Q: Which surface of the target, a DsrE family protein from Chloroflexota, does this antibody Fv cover? These are the sequences.

Target: MGQVMIHLSRGKEDVERATLAFVVANAGLTAGQDSTILLTLDAVWLATQGYTDGMQASDFAPLSNVISGFIANGGKVWVCGACAKPRAIDASHLIEGATMVGAVAAVEALVGGAQTLSF

Starting design: VH: QVQLQQSGPRLVRPSQTLSLTCAISGDSVSNHTRIWSWIRQSPSRGLEWLGRTLVRSSISNYYAVSVKSRITVNPDTSRNQFTLQLNSVTPEDTALYYCARMEIFIDLSLYFDYWGQGTLVTVSS VL: QSALTQPASVSGSPGQSITISCTGTSSDIGGYDFVSWYQQHPDKAPKVLLYDVSSRASGVSSRFSGSKSGNTASLTISGLQAEDQADYHCSSRAANNEIVFGGGTKLTVL

Here is the predicted structure of the unmutated complex.
Amino acid sequence: MGQVMIHLSRGKEDVERATLAFVVANAGLTAGQDSTILLTLDAVWLATQGYTDGMQASDFAPLSNVISGFIANGGKVWVCGACAKPRAIDASHLIEGATMVGAVAAVEALVGGAQTLSF
Amino acid sequence: QVQLQQSGPRLVRPSQTLSLTCAISGDSVSNHTRIWSWIRQSPSRGLEWLGRTLVRSSISNYYAVSVKSRITVNPDTSRNQFTLQLNSVTPEDTALYYCARMEIFIDLSLYFDYWGQGTLVTVSS
Amino acid sequence: QSALTQPASVSGSPGQSITISCTGTSSDIGGYDFVSWYQQHPDKAPKVLLYDVSSRASGVSSRFSGSKSGNTASLTISGLQAEDQADYHCSSRAANNEIVFGGGTKLTVL
């Protein structure tokens, strides 16, 4: 059994990219793999309560549906703490199922064999 | 064919722990694309989802807020089953308890496709 | 008190159509497209009929259809038959990652 790490660095400025990143992350779960999405830079906002309301790229499901489904299926949402702090985002602002992490956690996953795609 | 077979005591005294087992045939509790849940049914509340477990590199559990402080759901890969433990029960926990399976779908579909036969648990003195 | 509201009972005659409602909030039915419907005969476990609002589970008759508008989902049974007499339950994903159910509706076929 493998581990997939999807990295996403864009938020509301590119809704289609954000949505595709979560779709690919969920495909890892349907393939029976551990799947984690790592949110960096402005993508960290996507894991805050209410932020994705009304966000929907053409021809995709609403982003809130895709994120909720990923978490419900046991996907992990990791929020870069170094990116969240200057944005005044702390753990109390995060949706259920999202976790604040530092760079060490991401490096440990990669060293442990996680395969990654960046968006 | 997937079957879920439940077992456990039908009478539990208040303040004790309710323990139920769901044995799986035709599938595996450790299947990485399956979610295994406990759901109960009472006349006053209807169906109530209690929590779920799924097994990948680690065990991932999630519980309903209403029972979160009292519930544990554990997979047992060696016996191909999963269990419910509900601590400190009261008569309000009297219900028909079901185990159920959900498959993980790429289109994010969410429904319980296989259910156990049900176990009526009465909590009384 | 169930998280989703269904009528306690509905009735219809053979060959008629009936609709069962399921009302929630913007935090569940209104916010997501994860509505499922289950049929439960006496002394039996529930059986899935519909998922994702309107998709039929394998082997389920096209007489069963589903829809959603705002915070309310609906199950419609056309061409009502005696074997449709059962309890019907709706469910939805909720914003707190829980699954919530309606209180159930008893359908009587007269």
């Amino acid at each position: 059994m493998g581990q997939v790490m999807i990295h996403l660095s864009r938020g509301k400025e590119d809704v289609e990219r954000a949505t595709l990143a979560f779709v690919v992350a969920n495909a890892g779960l349907t393939a029976g793999q551990d799947s984690t999405i790592l949110l960096t830079l402005d993508a960290v906002w996507l894991a805050t309560q209410g932020y994705t309301d009304g966000m929907q790229a053409s021809d995709f499901a609403p982003l809130s549906n895709v994120i909720s489904g990923f978490i419900a299926n046991g996907g992990k949402v990791w929020v870069c703490g170094a990116c969240a702090k200057p944005r005044a985002i702390d753990a109390s602002h995060l949706i259920e199922g999202a976790t604040m992490v530092g760079a060490v956690a991401a490096v440990e996953a990669l060293v442990g064999g996680a395969q990654t795609l960046s968006f | 064919q997937v079957q879920l077979q439940q077992s456990g005591p039908r009478l539990v005294r208040p303040s004790q722990t309710l323990s139920l087992t769901c044995a799986i045939s035709g599938d595996s509790v450790s299947n990485h694309t399956r979610i295994w849940s406990w759901i109960r049914q009472s006349p006053s509340r209807g169906l109530e989802w209690l929590g779920r477990t799924l097994v990948r590199s680690s065990i991932s559990n999630y519980y309903a807020v209403s029972v979160k402080s009292r519930i544990t759901v554990n997979p047992d890969t060696s016996r191909n089953q999963f269990t419910l433990q509900l601590n400190s029960v009261t008569p309000e926990d009297t219900a028909l308890y079901y185990c159920a399976r959900m498959e993980i779908f790429i289109d994010l579909s969410l429904y319980f496709d296989y259910w156990g036969q049900g176990t009526l648990v009465t909590v009384s003195s | 008190q169930s998280a989703l509201t269904q009528p306690a009972s509905v009735s219809g005659s053979p060959g008629q159509s009936i609709t069962i409602s399921c009302t929630g909030t913007s935090s569940d039915i209104g916010g997501y497209d994860f509505v499922s419907w289950y049929q439960q005969h006496p002394d039996k476990a529930p059986k899935v009929l519909l998922y994702d609002v309107s998709s039929r589970a394998s082997g389920v008759s096209s007489r069963f259809s589903g829809s959603k508008s705002g915070n309310t989902a609906s199950l419609t049974i056309s061409g009502l038959q005696a074997e449709d007499q059962a309890d019907y339950h709706c469910s939805s994903r909720a914003a707190n990652n829980e699954i919530v159910f309606g209180g159930g509706t008893k359908l009587t076929v007269l």

A: It covers two helical stretches, along with nearby loops and a strand residue. The structures and binding effects here are computed predictions, with no experimental measurements behind them. Binder residues are marked VH or VL, and numbering is sequential along each chain.

Q: What does the first round, VL R93→Y in CDR-L3, do?

A: Predicted binding is stronger. Arginine rests against target A72, while tyrosine reaches both A72 and S68, and VH I35 gains contact with target N73. The ring probably covers these small helix residues better. The mutation joins the template, the best design so far, on which each round builds.

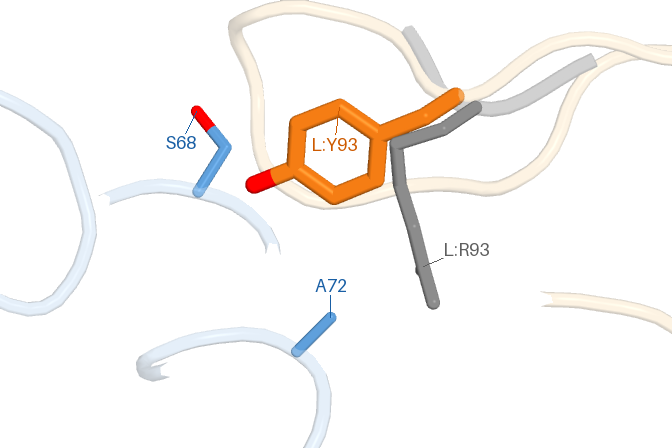
VL R93→Y near target S68 and A72, with the old side chain gray, the new one orange and target residues blue. Only one of the repeated predictions is pictured each time, with dashes for its possible hydrogen bonds; the description keeps to bonds found in a majority of the models.

Q: What about VL F34→V in CDR-L1?

A: It gives weaker predicted binding, so phenylalanine stays. The ring lies against target N65 and G69, whereas valine has no lasting contact and is probably too short. Several VH contacts also rearrange, with VH I106 losing target T30 and VH L108 trading target N26 for S68.

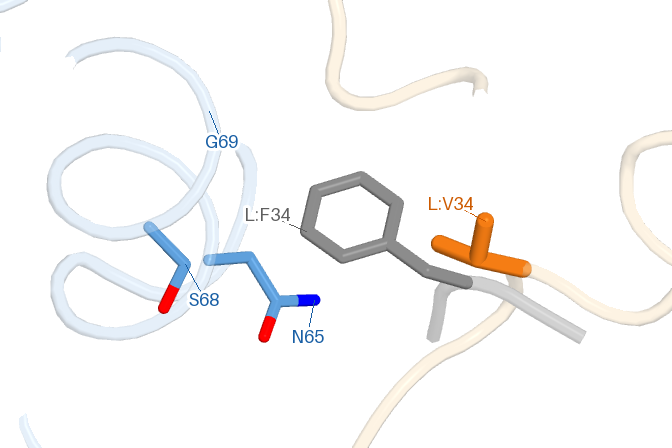
VL F34→V beside target N65, S68 and G69.

Q: And VH I106→E in CDR-H3?

A: Predicted binding is about the same, and the template keeps isoleucine. It sits against target A27 and T30, while glutamate only grazes those two and N26. The contacts don't explain why the looser fit is tolerated.

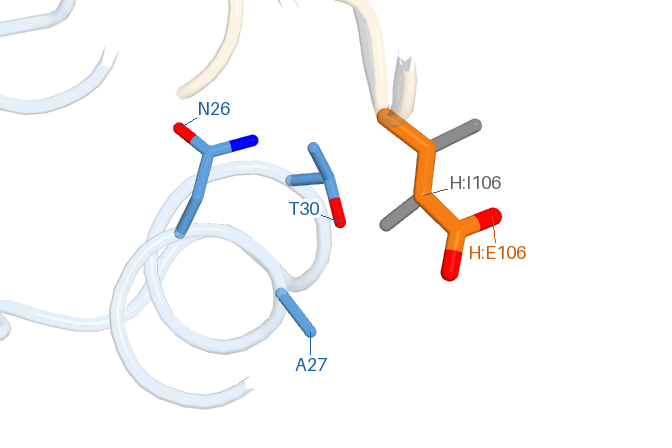
VH I106→E with target N26, A27 and T30.

Q: How does VH S57→P in CDR-H2 fare?

A: Binding is predicted to be much weaker, so serine remains. Its hydrogen bond to target D34 gives way to simple contact with Q33 and D34, and VH H32 and VH R56 both lose target M1. Proline cannot donate a hydrogen bond, and its rigid ring may also distort the loop.

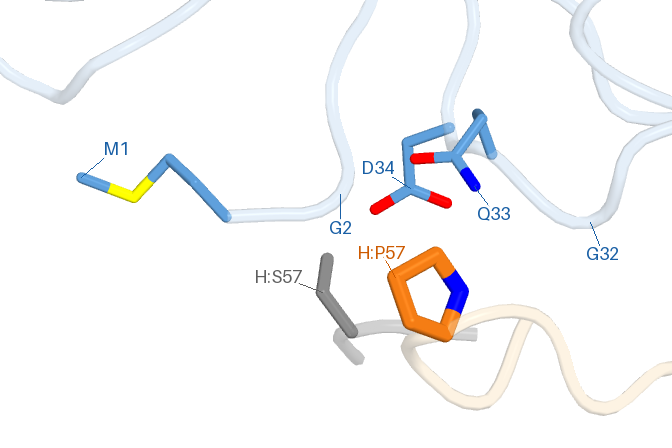
VH S57→P near target M1, Q33 and D34.

Q: What happens with VH F105→T in CDR-H3?

A: The result is stronger predicted binding, and threonine enters the template. With phenylalanine, the backbone here hydrogen-bonds to target N26, while threonine merely brushes target T30. These contacts don't account for the gain.

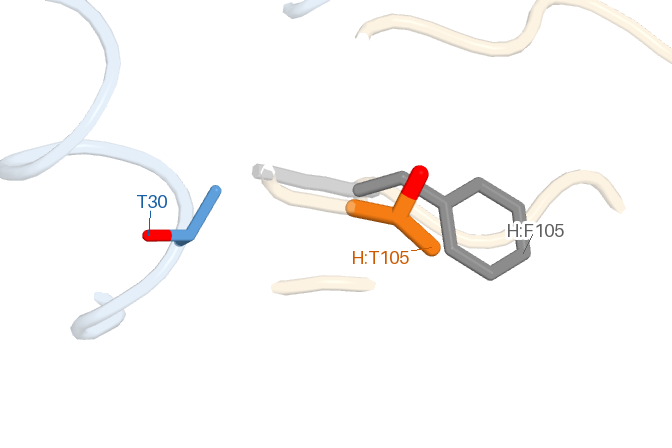
VH F105→T beside target T30.

Q: What does VH S57→R do?

A: It leaves predicted binding essentially unchanged, so serine stays. Arginine replaces the hydrogen bond to target D34 with a salt bridge, touches target M1 and hydrogen-bonds to Q3. The cost of ordering a long, flexible side chain may offset those additions.

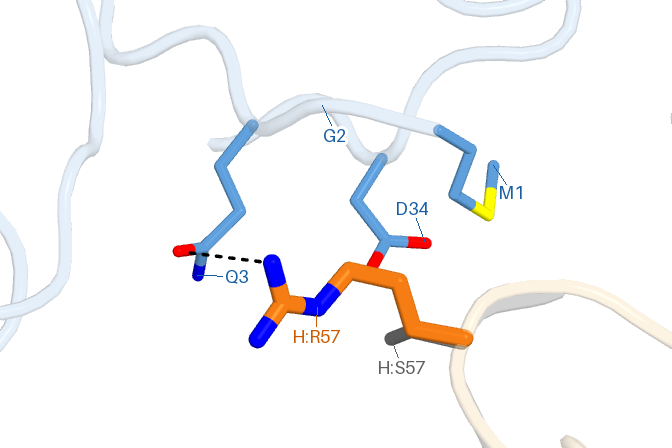
VH S57→R with target M1, Q3 and D34.

Q: And VH H32→L in CDR-H1?

A: Predicted binding is far weaker, and histidine is retained. Both side chains touch target M1 and G32, so direct contacts offer no explanation. Nearby, VH R56 swaps a hydrogen bond with the backbone of target N73 for one with that of L29, which may contribute.

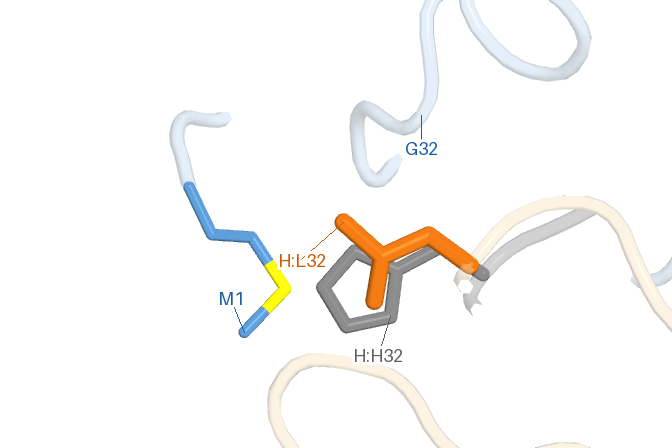
VH H32→L beside target M1 and G32.

Q: How about VL F34→T?

A: Much weaker binding is predicted, so the template stands. Threonine loses the ring's contacts with target N65 and G69 and forms no stable replacement. Like valine, it seems unable to reach the helix.

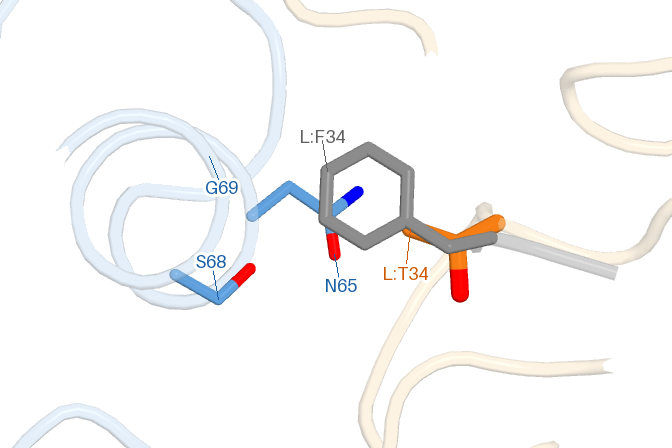
VL F34→T near target N65, S68 and G69.

Q: What comes of VH I104→H in CDR-H3?

A: Predicted binding becomes far weaker, and isoleucine stays. It nestles against target L29, T30 and N73, bridging both helical stretches. The histidine variant cannot be placed reliably, so its contacts are unknown, but a polar ring may fit this spot poorly.

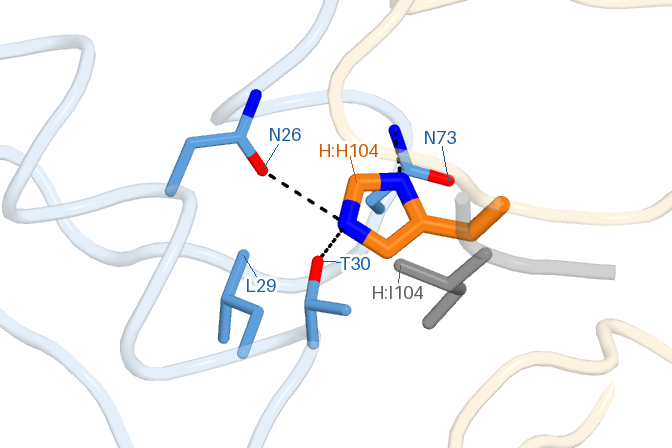
VH I104→H with target N26, L29, T30 and N73.

Q: And VH I104→L?

A: This too makes predicted binding much weaker and is dropped. Again there is no dependable pose to show what becomes of the contacts with target L29, T30 and N73. Leucine matches isoleucine in size and hydrophobic character, which suggests that the position of the branch matters.

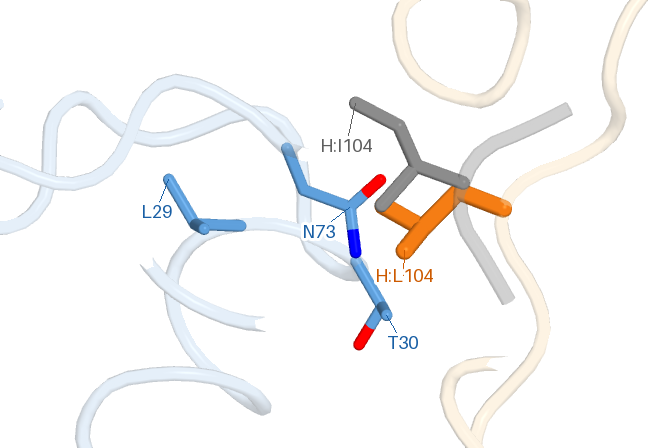
VH I104→L beside target L29, T30 and N73.

Q: What does VH R56→K in CDR-H2 give?

A: Weaker predicted binding, so arginine is kept. Lysine still touches target M1 and D34 and bonds to the Q33 backbone, but loses the contact with L29 and the hydrogen bond to the N73 backbone. Charge alone seems insufficient, perhaps because arginine's broad tip can bridge more distant partners.

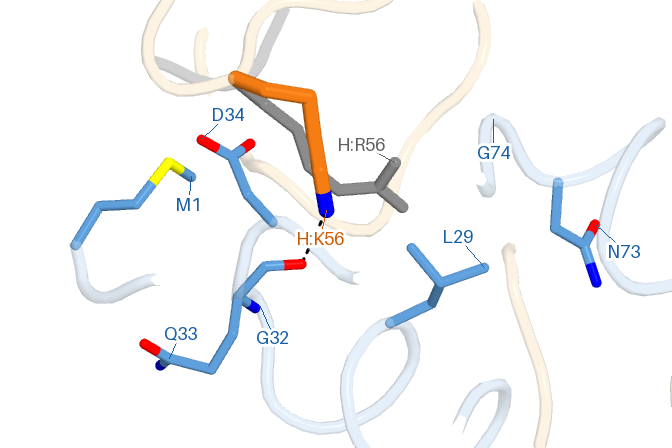
VH R56→K among target M1, L29, Q33, D34 and N73.

Q: How does VH L54→G, in the same loop, turn out?

A: Binding is predicted to be far weaker, and leucine remains. It only skims target N73 and G74, and the glycine variant has no trustworthy pose. Such light contact hardly explains the loss. Leucine may support a loop shape that flexible glycine cannot hold.

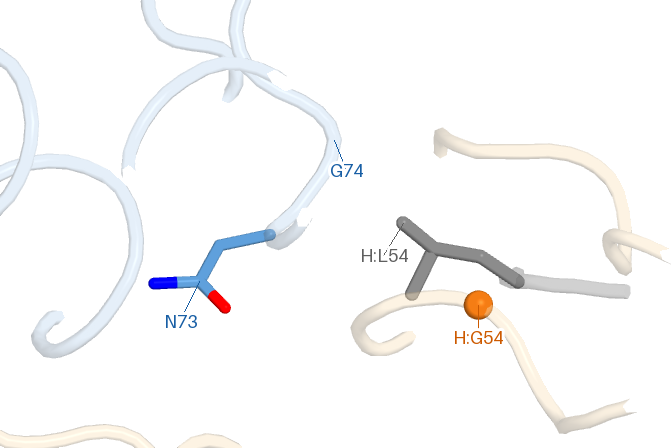
VH L54→G near target N73 and G74.

Q: What about VL N97→Q in CDR-L3?

A: Predicted binding comes out weaker, so the template keeps asparagine. The longer glutamine preserves the contact with target E96 and adds one with I71, which leaves the decline unexplained.

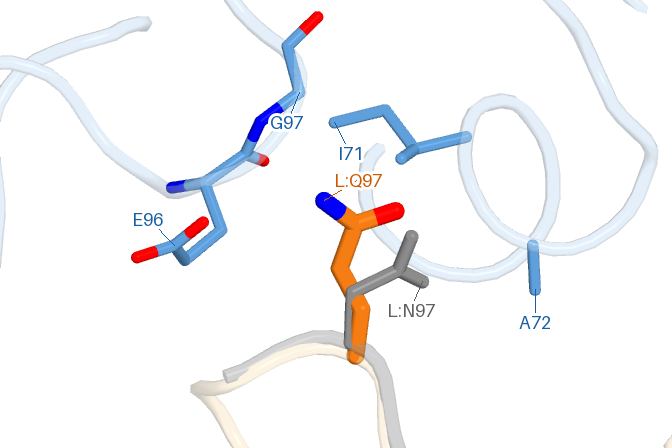
VL N97→Q with target I71, A72, E96 and G97.

Q: And VH S57→H?

A: Weaker binding is predicted, and serine stays. Histidine touches target M1 but gives up the hydrogen bond to D34. A polar link to that aspartate seems important, since serine and arginine make one, while proline and histidine lack it and fare worse.

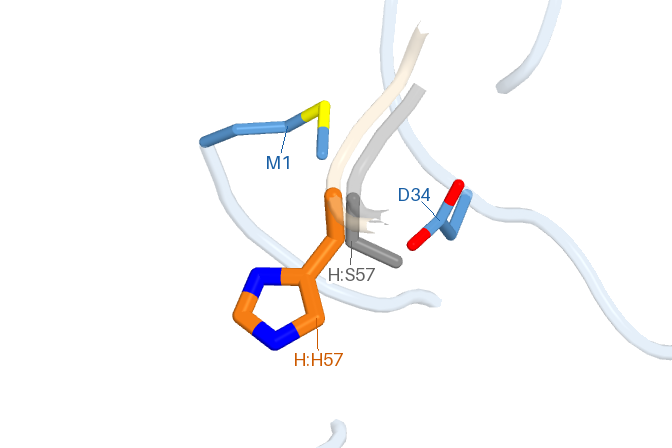
VH S57→H beside target M1 and D34.

Q: What happens with VL F34→A?

A: Predicted binding is much weaker, so phenylalanine remains. Alanine loses touch with target N65 and G69, and a new hydrogen bond from the VH T105 backbone to target N26 does not compensate. All three smaller replacements point to a need for the ring's reach.

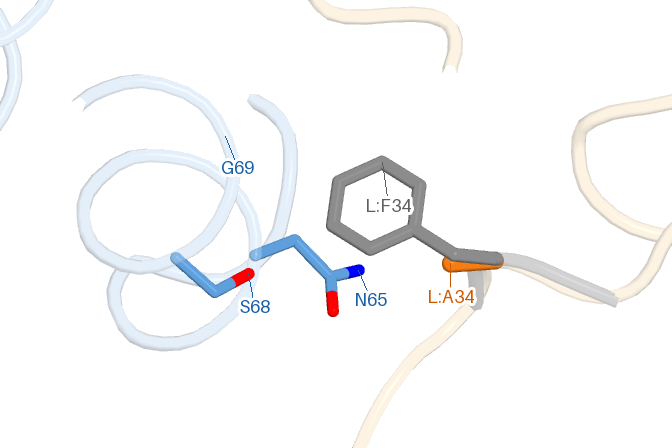
VL F34→A with target N65, S68 and G69.

Q: How does VH T33→M in CDR-H1 do?

A: It makes predicted binding weaker and is not kept. Methionine touches target T30 as threonine does, but VH I104 loses target L29 and T30, and a VH R56 hydrogen bond shifts from the target's N73 backbone to that of L29. The larger side chain may crowd its neighbors.

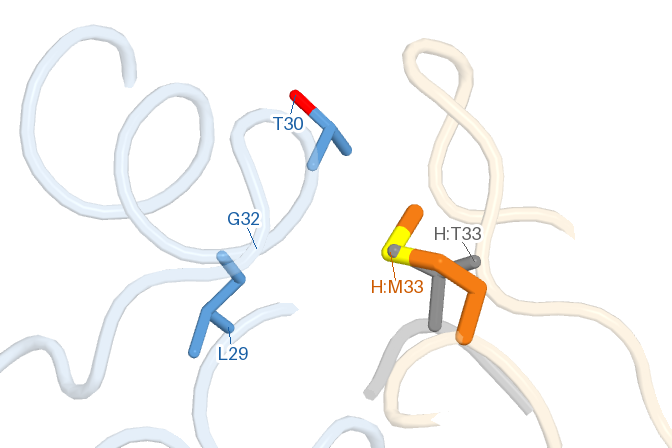
VH T33→M near target L29, T30 and G32.

Q: What about VH M102→R in CDR-H3?

A: Binding is predicted to be stronger, and arginine joins the template. Methionine makes no consistent target contact, whereas arginine hydrogen-bonds to target N73 and the A72 backbone. Its length and hydrogen-bond donors probably suit the polar groups on this part of the helix.

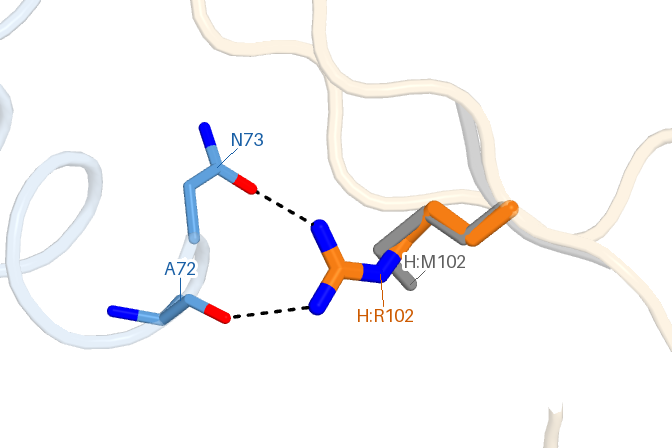
VH M102→R beside target A72 and N73.

Q: Which design is best overall?

A: The one carrying VL R93→Y, VH F105→T and VH M102→R. Its predicted binding is far stronger than the starting design's, and its interface is modelled with confidence.

Final design: VH: QVQLQQSGPRLVRPSQTLSLTCAISGDSVSNHTRIWSWIRQSPSRGLEWLGRTLVRSSISNYYAVSVKSRITVNPDTSRNQFTLQLNSVTPEDTALYYCARREITIDLSLYFDYWGQGTLVTVSS VL: QSALTQPASVSGSPGQSITISCTGTSSDIGGYDFVSWYQQHPDKAPKVLLYDVSSRASGVSSRFSGSKSGNTASLTISGLQAEDQADYHCSSYAANNEIVFGGGTKLTVL

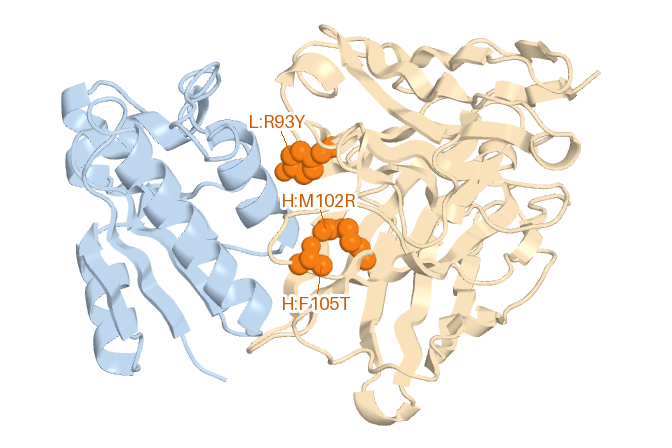
The final complex, with the target pale blue, the binder pale orange and side chains that differ from the start as orange spheres.

Q: So what does this target want from a binder?

A: Along the target helix from N65 to N73, the predictions favor aromatic rings at VL 34 and VL 93, with a hydrogen-bonding arginine at VH 102. They favor isoleucine at VH 104 against target L29, T30 and N73, arginine at VH 56 to bond with the target backbone, and serine or arginine at VH 57 as a partner for target D34. Threonine is preferred to phenylalanine at VH 105, while VH 106 tolerates glutamate.

They disfavor small side chains at VL 34, proline or histidine at VH 57, glycine at VH 54, leucine at VH 32 and methionine at VH 33. Even the conservative VH I104→L, VH R56→K and VL N97→Q give weaker predicted binding, so this surface appears to need a precise side-chain shape as well as suitable chemistry.